The target is the addiction module toxin RelE from Pseudomonas.

Target sequence: MSDIYIRYTDLAQSSLEDQVEHLSLYQDFTQAMLRVSNLIDTIQDKLLSAPLGYPISPQLSDLGVLHYRELNTDGYRVFYEIVEADNAIVVKLVLGSKQSVESALIRYCLLQPI

Starting minibinder: SEELERQILAQLAFARRMYDALDAGIRRGDAEDENPEENGEWTALVAKLGLAQAVIDKLEEQLEERRRRQ

Predicted starting complex, target first:
Amino acid sequence: MSDIYIRYTDLAQSSLEDQVEHLSLYQDFTQAMLRVSNLIDTIQDKLLSAPLGYPISPQLSDLGVLHYRELNTDGYRVFYEIVEADNAIVVKLVLGSKQSVESALIRYCLLQPI
Amino acid sequence: SEELERQILAQLAFARRMYDALDAGIRRGDAEDENPEENGEWTALVAKLGLAQAVIDKLEEQLEERRRRQ
Repeated sequence: MSDIYIRYTDLAQSSLEDQVEHLSLYQDFTQAMLRVSNLIDTIQDKLLSAPLGYPISPQLSDLGVLHYRELNTDGYRVFYEIVEADNAIVVKLVLGSKQSVESALIRYCLLQPI
Repeated sequence: SEELERQILAQLAFARRMYDALDAGIRRGDAEDENPEENGEWTALVAKLGLAQAVIDKLEEQLEERRRRQ
């Protein structure tokens, strides 16, 4: 059996880039970059240590998405799933603590094809 | 303004240095690990590289747009 690994969807990557832009409004650019870089380290460490250790997201469940788990760390909410076929942890979306999940789904889901 | 362009160039310089450091780390991991994709440290470096590349691309676009307006 291969070891479990992490990958990031295009959406997750875009949401991380958006965090750099958001933080840059309030912090120095270099510190914003480093903060999001450090967040990636934390996501990797926590999810590889305990892939099933975080609950199914109540917020996404309320919107009909029933298989995403939610890691809350360092003021961020990290939505991910386990894809058993690939033996992978797939990070789907990263939001700040003050971002609305509903607003984020509108912003990011409106980029989905019909 | 010249100050805005100077800020963009300074940000690019930092983002490119970050990119180069991450790329070197990824190349080192590839050479030393039979299954680097399953290494948490390596996959973190790849994710950070993607972040750095996206920031570089955005800054280069901003710089091009500014120079065209002049």

Every structure and binding outcome here is predicted by computation, and none has been measured.

## Mutant 1: L51R

L51, on the binder's second helix, sits against a hydrophobic patch formed by target L16, V20, V36 and I40. With L51R, computed binding goes down sharply. No reliable bound structure emerges, probably because burying a charge among these nonpolar side chains is costly. The starting sequence remains the working design.

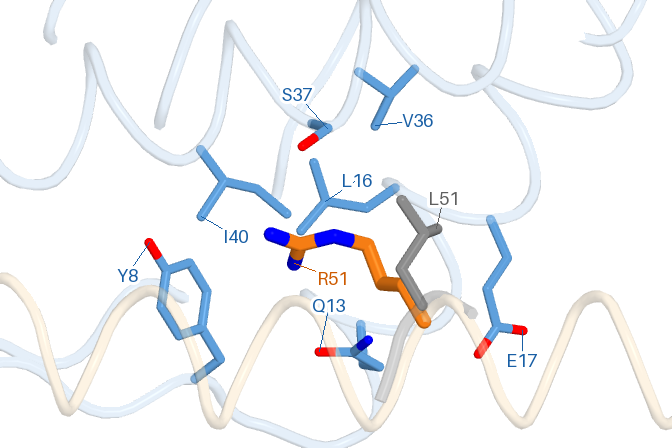
L51R overlaid on the earlier pose, with the old side chain gray, the new one orange and target residues, including L16, V36 and I40, blue. The close-ups each come from a single predicted structure, whose polar contacts are dashed; the text counts only contacts that most of the models share.

## Mutant 2: Q11F+A52M

Q11, on the binder's first helix, rests against target F29, while A52 on the second only grazes target M33. The pair scores far below the working design and cannot be placed with confidence. Either larger side chain might crowd the interface.

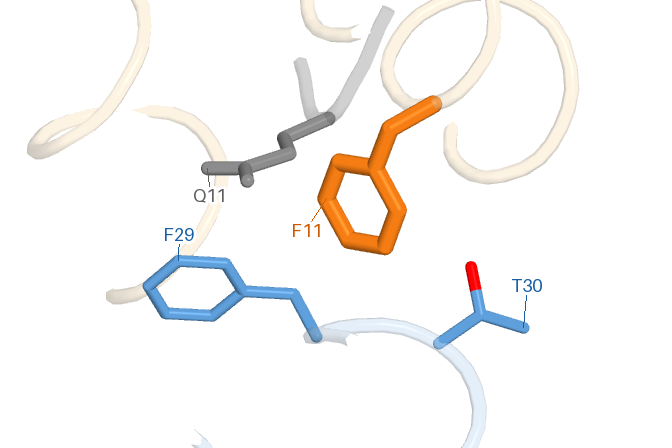
Q11F beside target F29 and T30.

## Mutant 3: T43V+K48G

On the second helix, T43 hydrogen-bonds to target Q44, and K48 lies against target S37 and I40 while forming a salt bridge with D41. This mutant is expected to be a much weaker binder. Its position on the target is uncertain. Neither replacement can supply the old polar interaction, and glycine may also loosen the helix.

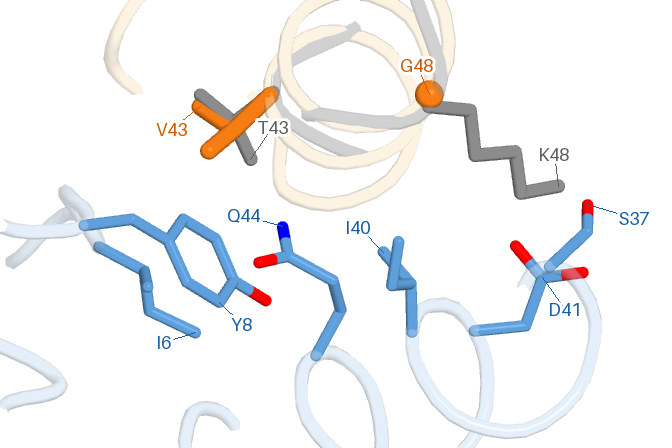
T43V+K48G overlaid on the earlier pose, near target S37, I40, D41 and Q44.

## Mutant 4: G50N+L51H

Binder G50 just brushes target Q13, and its neighbor L51 occupies the hydrophobic patch. Computed binding goes down steeply, with no dependable model of the complex. Polar histidine is plausibly a poor partner for the patch, although this mutant alone cannot separate the two mutations.

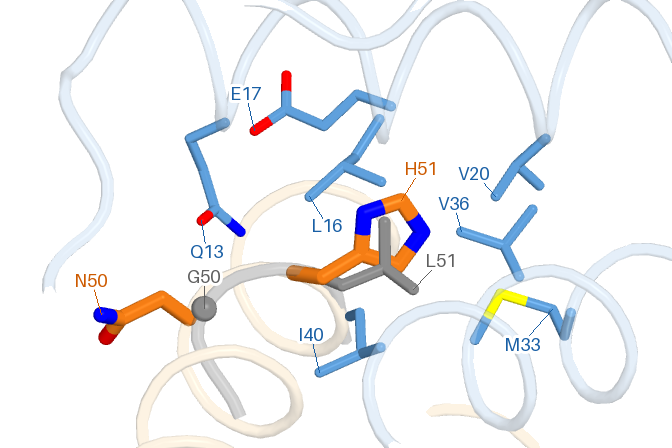
G50N+L51H overlaid on the earlier pose, near target Q13, L16, V20 and I40.

## Mutant 5: M18Y

M18, on the first helix, touches target M33. M18Y scores above the starting sequence and becomes the working design. Tyrosine keeps that contact, reaches target L34 and hydrogen-bonds to S37. A ring tipped with a hydroxyl seems to suit this mix of nonpolar and polar neighbors.

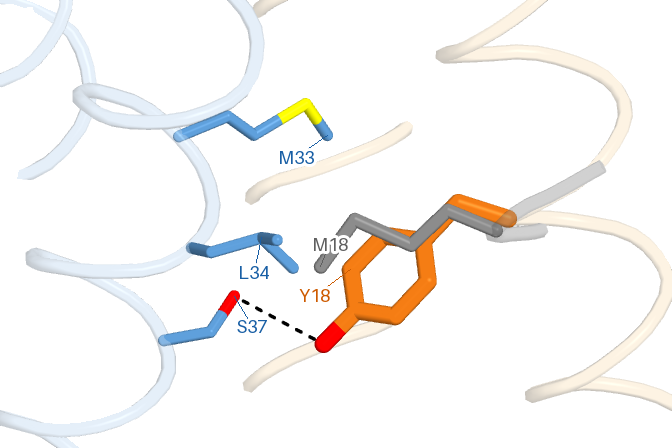
M18Y with target M33, L34 and S37.

## Mutant 6: E37M

E37, in the binder's loop, makes only glancing contact with target Y5. Methionine here is expected to give a weaker binder. It finds no stable partner, and binder G40 loses its backbone hydrogen bond to target Q44, which suggests a shift around the loop.

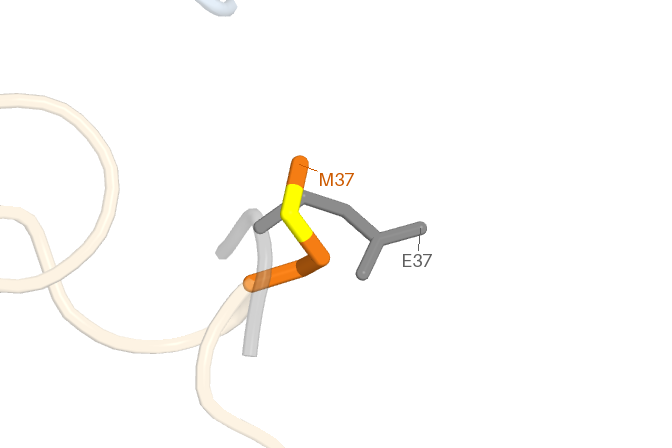
E37M with the old binder overlaid on the new pose and no target residue near enough to draw.

## Mutant 7: E38R+L51F

Loop residue E38 lies against target D3, another negative charge, while binder L51 touches the hydrophobic patch and target E17. Computed binding goes up greatly, and both mutations join the working design. R38 forms a salt bridge with target D3. F51 covers the patch, extends to target M33 and makes a backbone hydrogen bond to Q13. Relief of charge repulsion and fuller packing may both contribute.

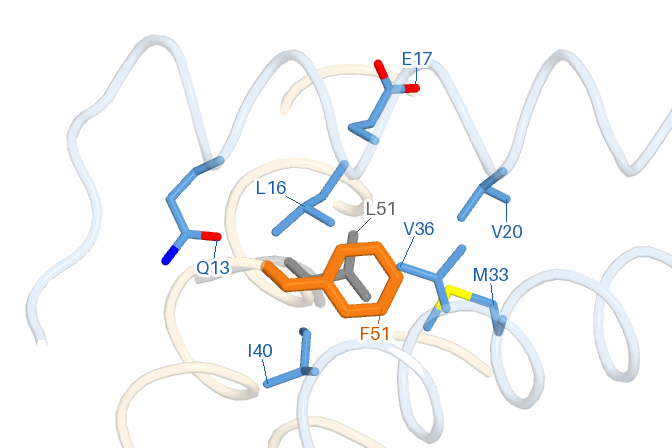
L51F among target L16, V20, M33, V36 and I40.

## Mutant 8: Y18D+V55H

Binder Y18 contacts target M33 and S37, and V55 on the second helix nestles against target E17, F29 and M33. The mutant scores far below the working design and yields no trustworthy pose. Both mutations put polar groups beside target M33, which probably spoils the nonpolar packing there.

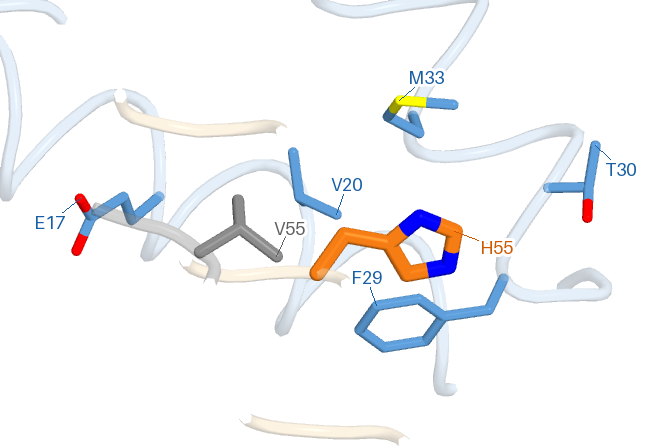
V55H near target E17, F29 and M33.

## Mutant 9: A47L+G50Q

On the second helix, A47 meets target Y8 and makes a backbone hydrogen bond to Q13, which binder G50 scarcely reaches. Enlarging both sends computed binding far down. L47 touches target Y8, Q13 and I40, and Q50 touches Q13, but binder F51 loses its hydrogen bond and R38 its salt bridge. The added bulk may keep the helix from seating closely.

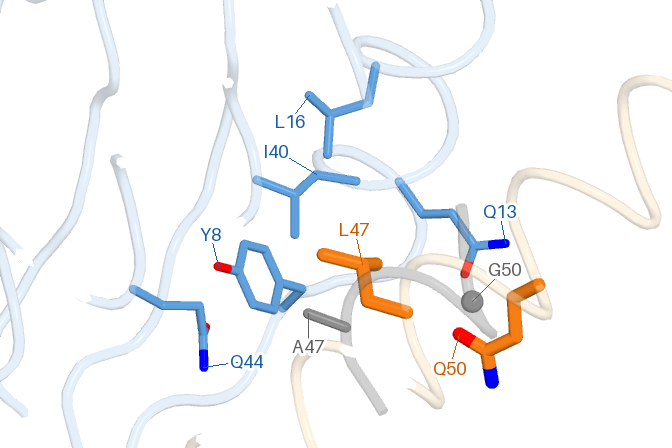
A47L+G50Q with target Y8, Q13 and I40.

## Mutant 10: K58R

K58, farther along the second helix, lies against target E17 and E21. K58R leaves computed binding essentially unchanged, so lysine stays. Arginine forms a salt bridge with E21, but either positive side chain appears adequate beside these acids.

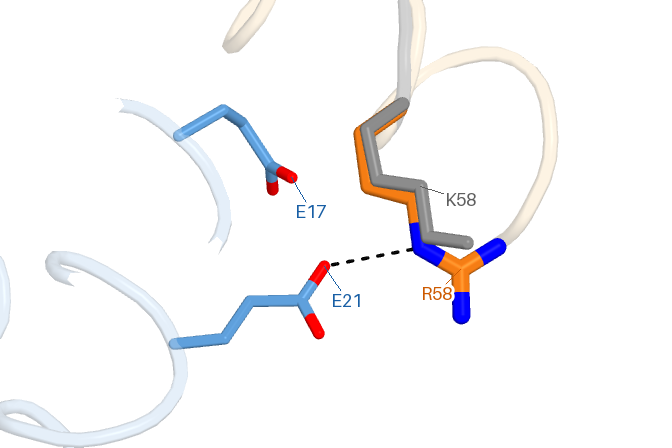
K58R beside target E17 and E21.

## Mutant 11: F51L+K58R

Binder F51 spans the hydrophobic patch and target M33, while K58 meets target E17 and E21. The combination scores below the working design. R58 forms salt bridges with target E17, D18 and E21, but L51 loses target M33 and the hydrogen bond to Q13. Since K58R alone is neutral, losing the ring is the likely cause.

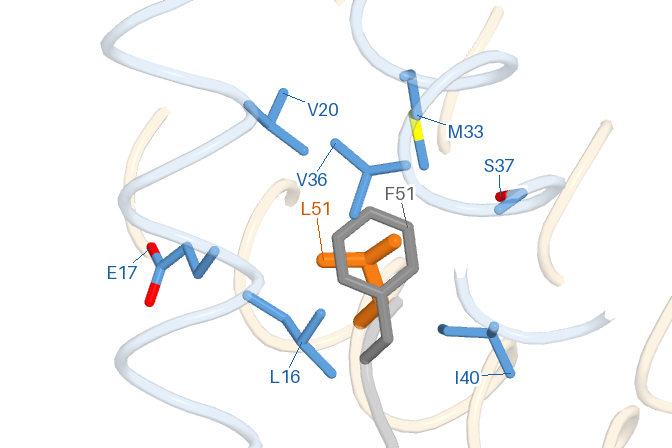
F51L among target L16, V20, M33, V36 and I40.

## Mutant 12: R38N

R38 in the loop forms a salt bridge with target D3. R38N scores about level with the working design and is not kept. Asparagine still touches D3 without pairing charges, so avoiding an acid here may matter more than making the bridge.

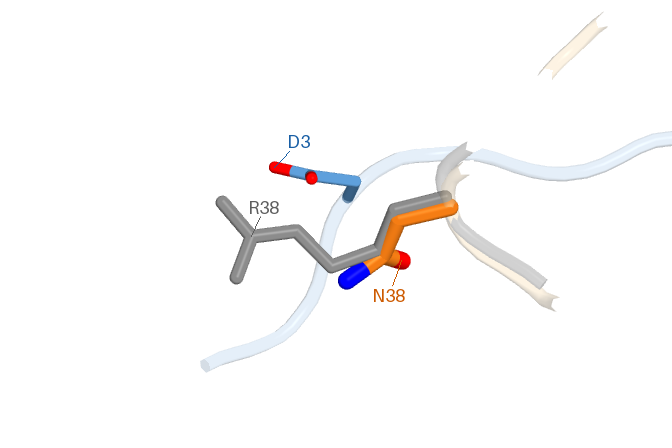
R38N beside target D3.

## Mutant 13: K48Q

Binder K48 leans on target I40 and pairs with D41. K48Q is expected to be a far weaker binder. Glutamine keeps the I40 contact and hydrogen-bonds to target S37 and D41, so the missing positive charge probably explains the drop. That also fits the loss seen with T43V+K48G.

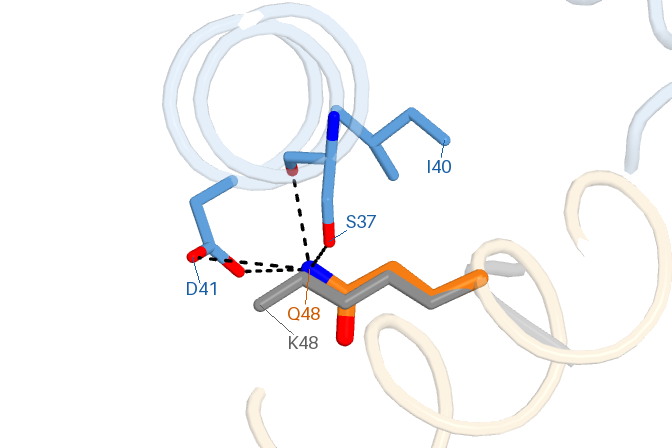
K48Q with target S37, I40 and D41.

## Mutant 14: L59I

L59, on the second helix, touches target F29. Computed binding holds about steady with L59I, and leucine is retained. Isoleucine makes the same contact, suggesting that branching matters little here.

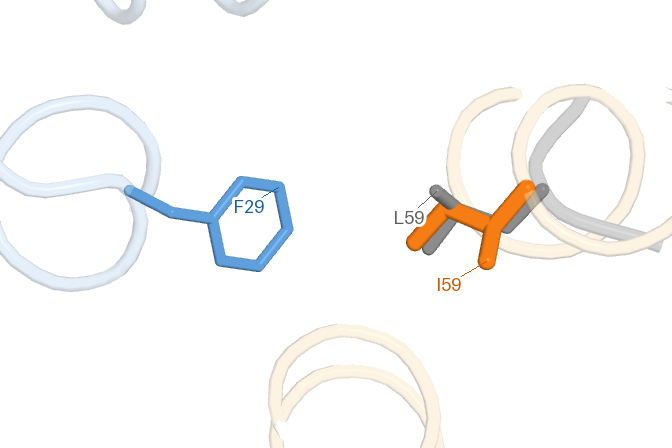
L59I beside target F29.

## Mutant 15: G50N+F51I

Binder G50 skims target Q13, and F51 fills the hydrophobic patch. The mutant scores about the same as the working design, which stays in place. N50 now rests on target Q13, and I51 contacts target L16, E17, V20 and M33. Another nonpolar residue reaching M33 may suffice, or the mutations may offset each other. Tolerance of N50 here points toward histidine as the problem in G50N+L51H.

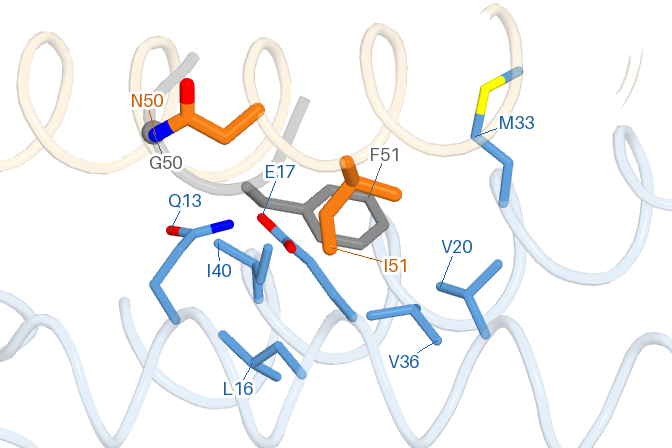
G50N+F51I near target Q13, L16, V20 and M33.

## Mutant 16: G29I+G40N

G29, on the first helix, has no lasting target contact, and G40, early in the second, lightly touches target Q44 and L48. Computed binding goes up, and both mutations are kept. N40 hydrogen-bonds to the backbone of target I4 and I6, contacts Y5 and L48, and makes a backbone hydrogen bond to Q44. I29 still has no steady partner. The N40 contacts offer a plausible explanation, but replacing G29 could also stabilize its helix, and neither mutation is tested alone.

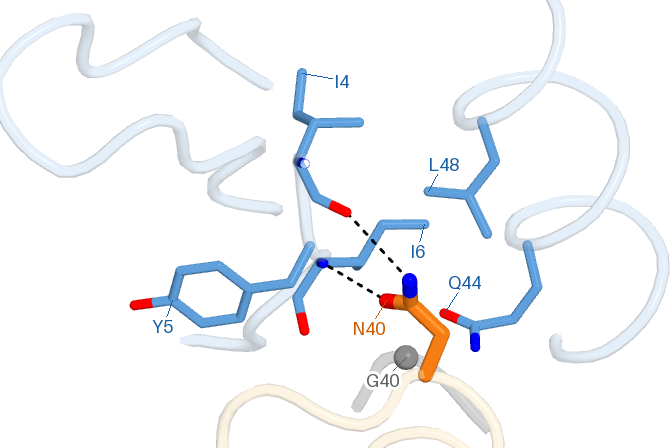
G40N near target I4, Y5, I6, Q44 and L48, with the old binder overlaid on the new pose.

## The final design

The best design carries M18Y+G29I+E38R+G40N+L51F and is expected to be a much stronger binder than the start.

Final sequence: SEELERQILAQLAFARRYYDALDAGIRRIDAEDENPERNNEWTALVAKLGFAQAVIDKLEEQLEERRRRQ

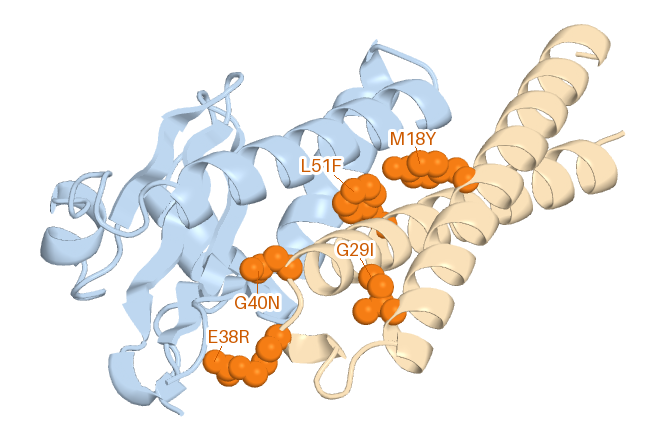
The final complex, with the target pale blue, the binder pale orange and side chains that differ from the start as orange spheres.

## What RelE wants from a binder

The predictions favor a large nonpolar residue at binder position 51, facing target V20, M33, V36 and I40. Phenylalanine appears better than leucine, and isoleucine does about as well when paired with N50. They also favor a positive charge at 48, opposite target D41, where neutral hydrogen bonds seem to be no substitute.

Around this core, the models prefer tyrosine at 18, against target M33 and S37. Asparagine at 40, bonding to the backbone of target I4 and I6, is favored together with isoleucine at 29. There is more freedom at 38 (arginine or asparagine), 58 (lysine or arginine) and 59 (leucine or isoleucine).

The predictions argue against charged or polar residues at 51, removing the charge at 48, and methionine at 37. On the evidence of paired mutations only, they also discourage added bulk at 47 and 50 or at 11 and 52, and polar replacements at 18 and 55 that give up the packing around target M33.